The target was an archaeal thioredoxin, a small protein that exchanges disulfide bonds. Its site comprised the tryptophan-bearing active-site loop, the neighboring loops and one face of the N-terminal helix.

Target sequence: MVEDEELEMIRARKLNALMEGKNKGDVRMAGTVEIITDATFESFIKKDKLVVIDCWAPWCGPCRALAPKIEELSNEMADKISFGKLNTDENEGVPMRFNISAIPTLLIFKNGNFVDRIVGSGTKEFMKSKFEKHL

The binder was a nanobody, numbered sequentially along its chain, that began as: QVQLQESGGGLEQPGGSLRLSCATSGVTSSIHLMGWYRQAPGKQRELVATFFRSGRTNYADFVEGRFTISRDNAKNTVYLQMNGLRPEDTAVYYCHAVTEDRPRGLFPFYWGQGTQVTVSS

Folding the sequences together gives this model.
Amino acid sequence: MVEDEELEMIRARKLNALMEGKNKGDVRMAGTVEIITDATFESFIKKDKLVVIDCWAPWCGPCRALAPKIEELSNEMADKISFGKLNTDENEGVPMRFNISAIPTLLIFKNGNFVDRIVGSGTKEFMKSKFEKHL
Amino acid sequence: QVQLQESGGGLEQPGGSLRLSCATSGVTSSIHLMGWYRQAPGKQRELVATFFRSGRTNYADFVEGRFTISRDNAKNTVYLQMNGLRPEDTAVYYCHAVTEDRPRGLFPFYWGQGTQVTVSS
Repeated sequence: MVEDEELEMIRARKLNALMEGKNKGDVRMAGTVEIITDATFESFIKKDKLVVIDCWAPWCGPCRALAPKIEELSNEMADKISFGKLNTDENEGVPMRFNISAIPTLLIFKNGNFVDRIVGSGTKEFMKSKFEKHL
Repeated sequence: QVQLQESGGGLEQPGGSLRLSCATSGVTSSIHLMGWYRQAPGKQRELVATFFRSGRTNYADFVEGRFTISRDNAKNTVYLQMNGLRPEDTAVYYCHAVTEDRPRGLFPFYWGQGTQVTVSS
């Protein structure tokens, strides 16, 4: 589809700009929402002024339904927010440290400090407004 | 309110066996999975074994076939049979459960208070 090719080109240019200047980015490449682990968590939350961590699991249908909304937000807010995802089946440290009581859960960090969470799924607009309160 | 209570911990010699039990109460929805985690002094909590509602099981690599997770569906009780115990298995063992809250689109997590397993050196 010709429109898809143009979109892919636009996404590639945005990703290149993101990698070079931390400007806007496209989520369509693997790694736009970064996969993080207990081991990489500390460095990731210090990466940007505002960081959002999507805590999920492969068997969690609501988690999978949330993922495309997070990908869209990561594109729209790439110049302001770094997004990661953490598989709670493979990483138990972060969920325990932050007392995650259910998935999906988004953890929000400002300047490396935990400042907020969103438990459960929500509209893209609701999540965006929660993130923007901390910008 | 879901509550998990572990039992069966204690002191054993290397090569010995213990059977941990985790009883659930207050469950009003289906349990998606139950499992065991452990935390040794100064270390992070780590997965030991998981029993999914489907009957599928998963084990951490360090188990090396020595432990077996099982579930009594009639009692909503999960067990961890621990054979070939080693000093490095010394830890607090925590029962874990995940339920499904379909109306809210959530999978709530529950933890027990833990049971101590000590394997002498």

All structures and outcomes here were computed, and none was tested experimentally.

At the start, binder H32, L33, V98 and F107 gathered around target W59. In the binder's CDR3 loop, F107 and F109 made backbone-to-backbone hydrogen bonds with target I103 and S101, respectively.

The first mutant changed G to I at position 105 and F to Q at position 109. G105 had grazed target P62, I103 and P104, while F109 had rested against target S101 and I103. For this binder, the pair was predicted to hinder binding. No reliable pose emerged, perhaps because polar glutamine was a poor partner for target I103.

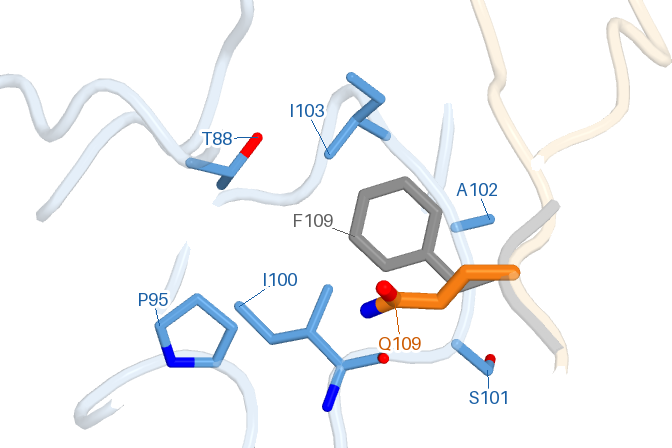
F to Q at position 109 on the parent pose near target S101 and I103, with the old side chain gray, the new one orange and target residues blue. In every panel, a dashed line is a polar contact in that particular model; a bond that most other predictions lack is treated as absent in the text.

Another mutant changed G to H at position 105 and L to R at position 106, where leucine had contacted target A102, V119 and G120. It seemed that these mutations left predicted affinity lower. The binder could not be placed with confidence, and a charge may have suited that nonpolar patch badly.

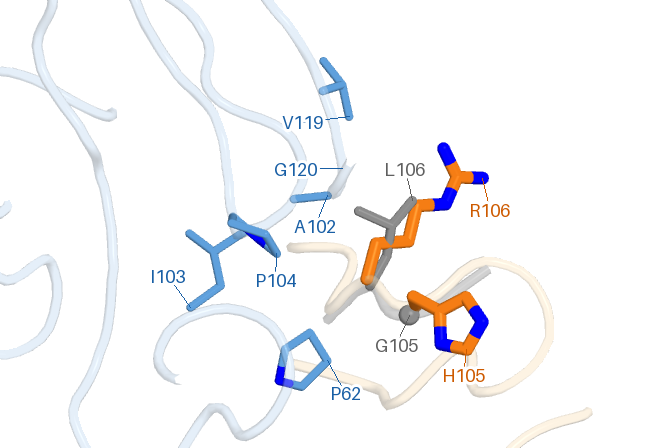
G to H at position 105 and L to R at position 106 on the parent pose, near target P62, A102 and V119.

F to V at position 107 came with F to I at position 109, replacing the rings against target W59, C60 and P62 and against target S101 and I103. The computed effect was unfavorable. The pose was uncertain, possibly because two smaller side chains covered too little surface.

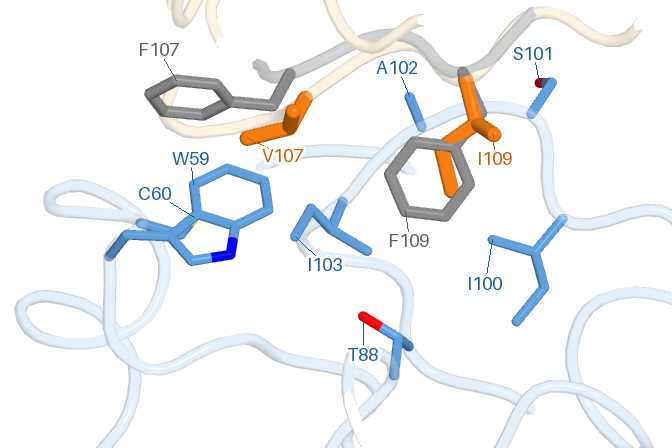
F to V at position 107 and F to I at position 109 on the parent pose, near target W59 and I103.

The binder was next modified through F to P at position 109, whose backbone had bonded to target S101. Predicted affinity fell, and no dependable pose remained. Proline lacks an amide hydrogen and restricts the backbone, so it probably disrupted that pairing.

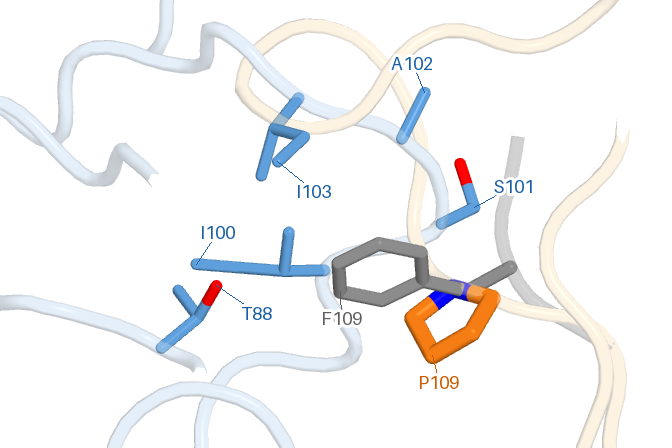
F to P at position 109 on the parent pose, near target S101 and I103.

H to F at position 32, in CDR1, and F to H at position 107 altered two neighbors of target W59. Together they were predicted to help binding, and this mutant became the parent sequence. F32 touched target E5 and W59, while H107 kept target W59, C60 and the bond to I103. Better nonpolar cover of the tryptophan may have outweighed a lost hydrogen bond between binder Y37 and target E92.

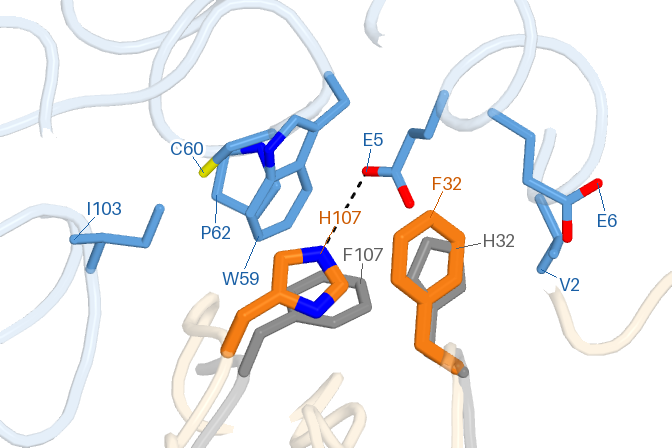
H to F at position 32 and F to H at position 107 near target E5, W59 and C60, with the old binder laid onto the new pose.

F to S at position 52, in CDR2, accompanied E to R at position 100, in CDR3. F52 had leaned on target E6 and M9, and E100 had sat near the like charge of target E5. Modelled affinity came out far lower, with no trustworthy pose. Losing the ring against the helix may have cost more than any relief of repulsion.

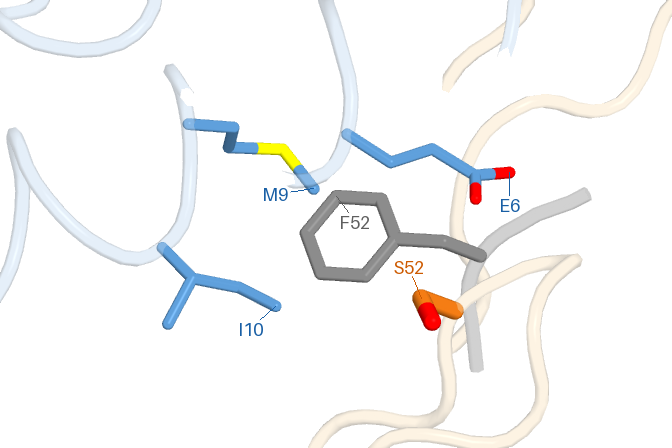
F to S at position 52, near target E6, M9 and I10.

F to Y at position 32, against target E5 and W59, was paired with G to R at position 105, which had brushed target P62, P104, G120 and S121. The prediction was strongly unfavorable, and the pose was unresolved. Either the added hydroxyl or the bulky arginine could have crowded the interface.

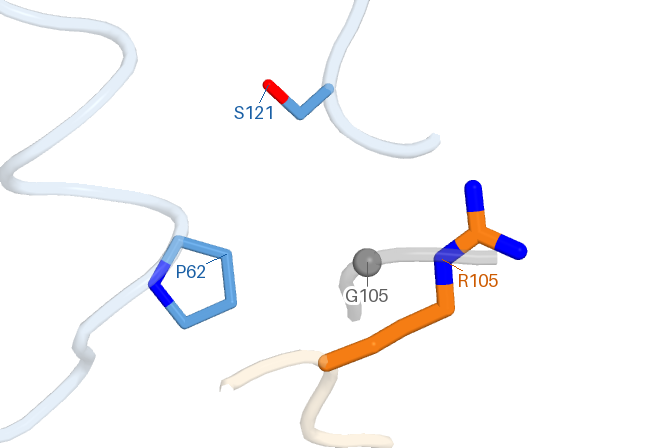
G to R at position 105 on the parent pose, near target P62 and S121.

The next mutant changed G to P at position 105 and P to Y at position 108, where proline had lightly touched target S101 and A102. Expected affinity fell sharply. No convincing pose was found, and moving a rigid proline may have distorted CDR3.

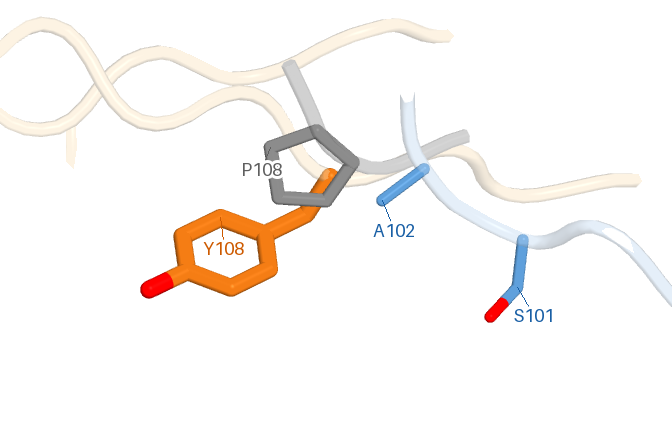
P to Y at position 108 on the parent pose, near target S101 and A102.

F to D at position 109 replaced a ring now contacting target W59, S101 and I103. This was predicted to hinder binding severely. The contacts could not be established, but burying a carboxylate among nonpolar groups was probably costly.

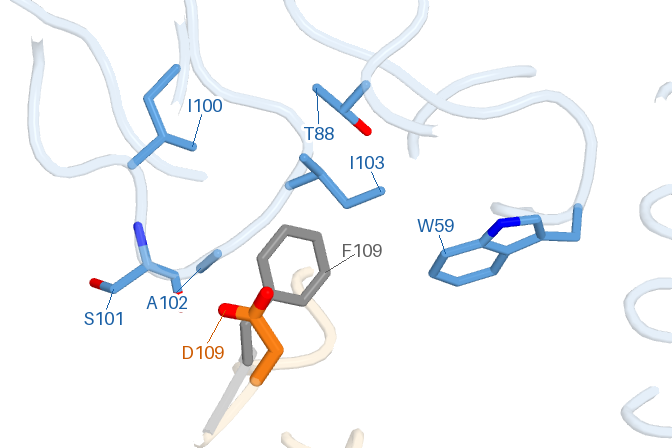
F to D at position 109 on the parent pose, near target W59, S101 and I103.

V to A at position 98, against target W59, came with P to I at position 108, beside target S101 and A102. The pair left predicted affinity far higher and entered the parent sequence. A98 still met target W59, I108 settled against target A102, and binder F32 and Y37 reached target M9 and D89, respectively. A smaller residue at 98, a less constrained backbone at 108, or both may have improved the seating.

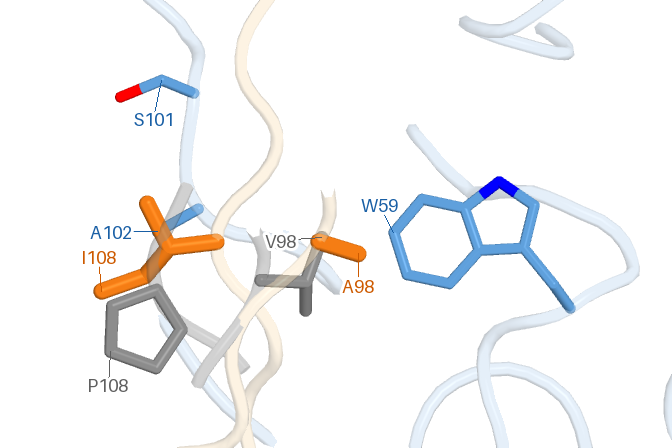
V to A at position 98 and P to I at position 108, near target W59, S101 and A102.

H to F at position 107 restored the original ring where histidine had touched target W59, C60 and P62. There was essentially no computed effect, so H107 stayed. Local contacts persisted, although the pose shifted and those with target M9 and D89 were lost. Either ring apparently served, hinting that binder F32 had driven the earlier paired gain.

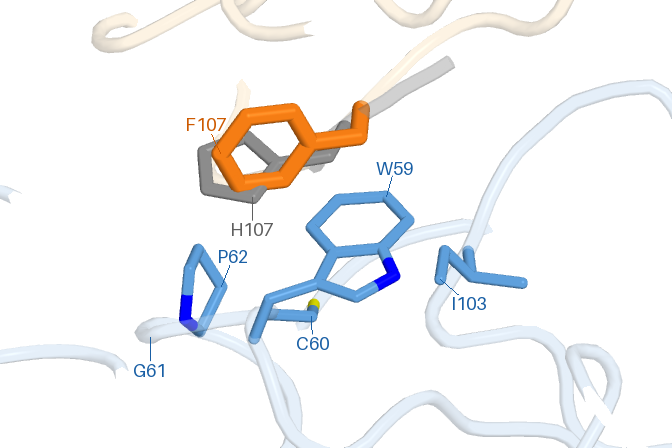
H to F at position 107, near target W59, C60 and P62.

The binder was then modified through L to A at position 106, shortening the side chain against target A102, V119 and G120. Predicted affinity rose, and A106 joined the parent sequence. Alanine only skimmed the surface, while binder R104 took up target V119 and binder R102 lost its salt bridge to target E5. Less bulk may have let the loop settle better.

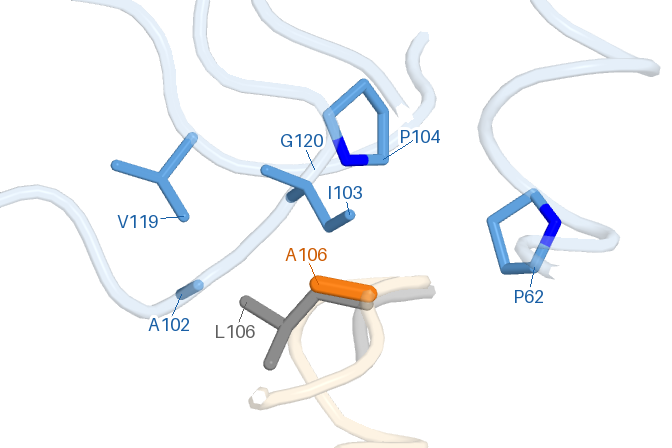
L to A at position 106, near target A102, V119 and G120.

T to V at position 99 altered a CDR3 residue with no lasting target contact. For this binder, it was predicted to hinder binding. Valine made no steady contact either, but the pose moved and binder Y37 lost hydrogen bonds to target R13 and D89. The threonine hydroxyl may have supported the loop's shape.

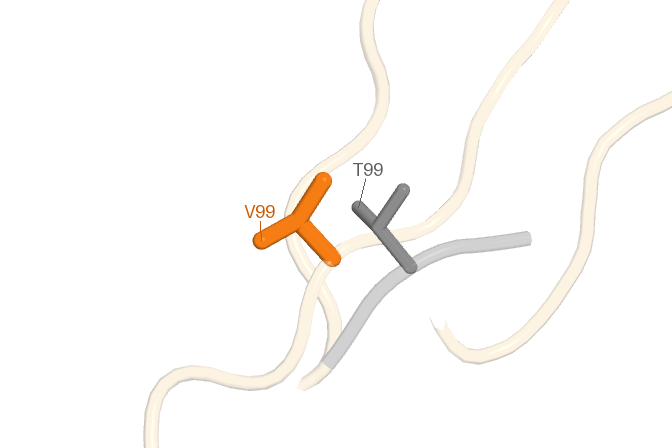
T to V at position 99, with no target residue close enough to draw.

F to I at position 109 replaced a ring lying among target W59, T88, I100, S101 and I103. It seemed to leave predicted affinity about where it was, and F109 stayed. Isoleucine kept target W59, I103 and the backbone bond to S101, suggesting that a sizable hydrophobic side chain sufficed.

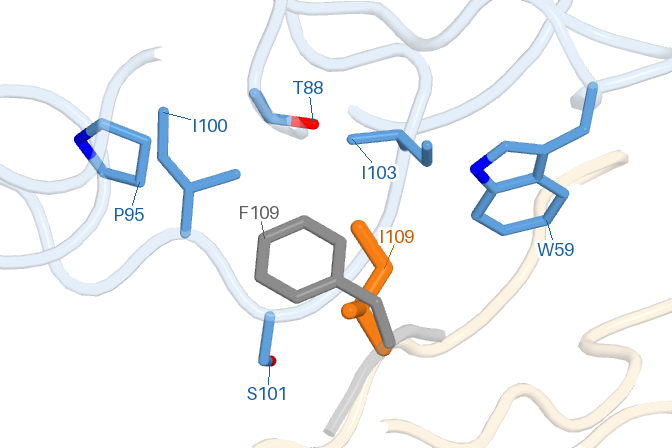
F to I at position 109, near target W59, I100 and I103.

In CDR2, S to F at position 54 accompanied T to R at position 57. S54 had hydrogen-bonded to target E6, and T57 had grazed target I10. The modelled effect was strongly unfavorable. Neither new residue held a contact and the pose shifted, plausibly because phenylalanine could not replace serine's bond to the carboxylate.

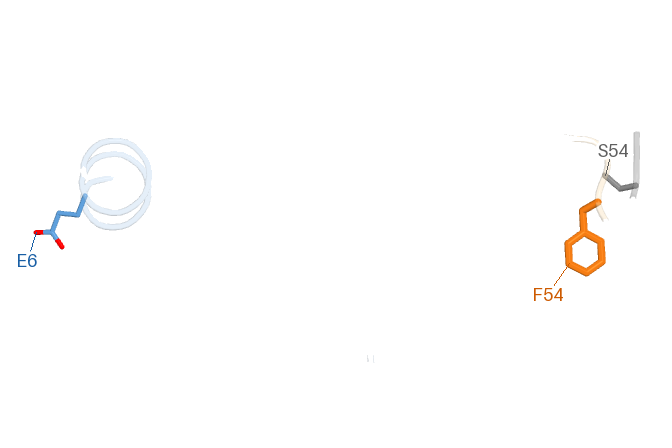
S to F at position 54, near target E6.

R to W at position 53, which had brushed target E6, came with E to D at position 100, by now without a steady contact. Computed affinity fell steeply. Neither replacement engaged the target, yet binder Y37 lost its hydrogen bond to target R13, and binder R45 lost those to target T88 and D89. The local contacts did not explain these distant losses.

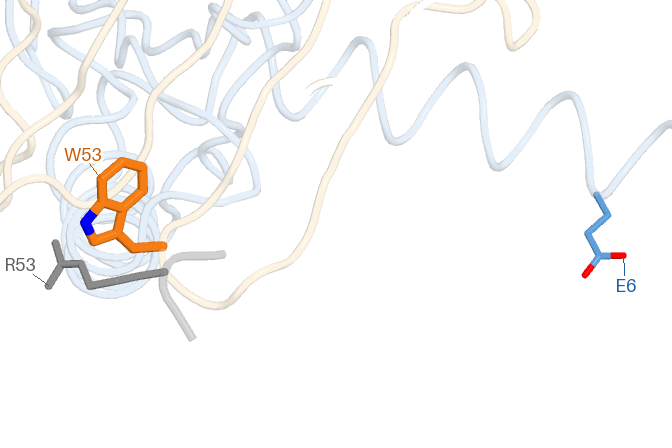
R to W at position 53, near target E6.

R to S at position 56 was combined with R to T at position 102. R56 had formed a salt bridge with target E6 and lain along target L7 and I10, whereas R102 had no regular partner. The pair was predicted to hinder binding greatly. S56 merely grazed target D4 and T102 remained unengaged, so losing the charge and reach of R56 was the likelier cause.

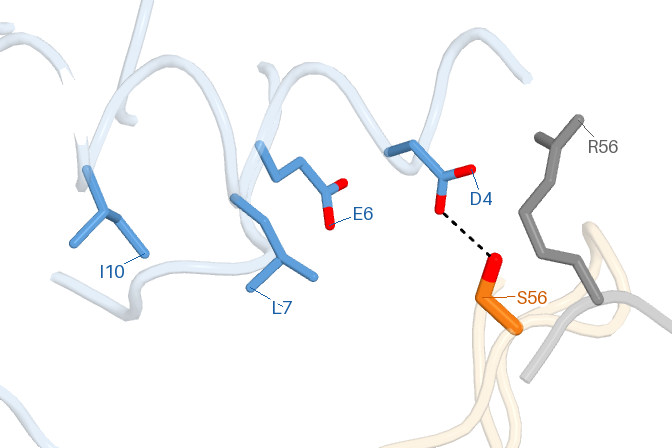
R to S at position 56, near target D4, E6, L7 and I10.

The best design carried F32, A98, A106, H107 and I108, and was predicted to bind far better than the start, through a confidently modelled interface: QVQLQESGGGLEQPGGSLRLSCATSGVTSSIFLMGWYRQAPGKQRELVATFFRSGRTNYADFVEGRFTISRDNAKNTVYLQMNGLRPEDTAVYYCHAATEDRPRGAHIFYWGQGTQVTVSS

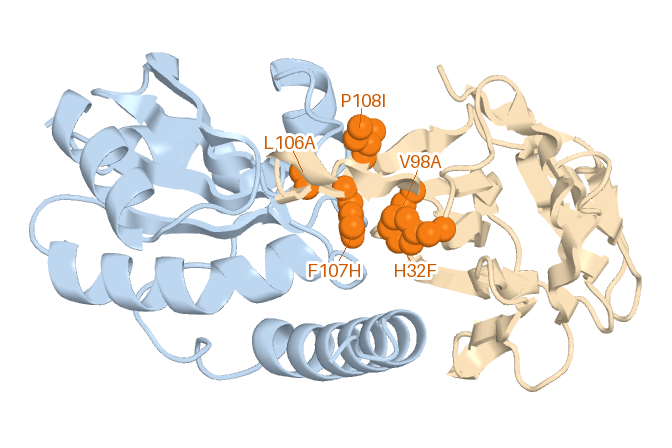
The final complex, with the target pale blue, the binder pale orange and side chains changed from the start as orange spheres.

Overall, the predictions favored surrounding target W59 with binder F32, L33, a small A98, either H or F at 107, and either F or I at 109. They favored CDR3 backbone bonds from positions 105, 107 and 109 to target S121, I103 and S101, with alanine at 106 and isoleucine at 108. Against the target's helix, the preferred binder residues were aromatic F52, hydrogen-bonding S54 and positive R56, while framework Y37 and R45 supplied polar contacts around target R13 and D89.

The predictions disfavored aspartate or proline at binder position 109 and valine at 99. Every mutant replacing binder G105 also fared worse, although each carried a second mutation, so keeping that glycine was the cautious choice.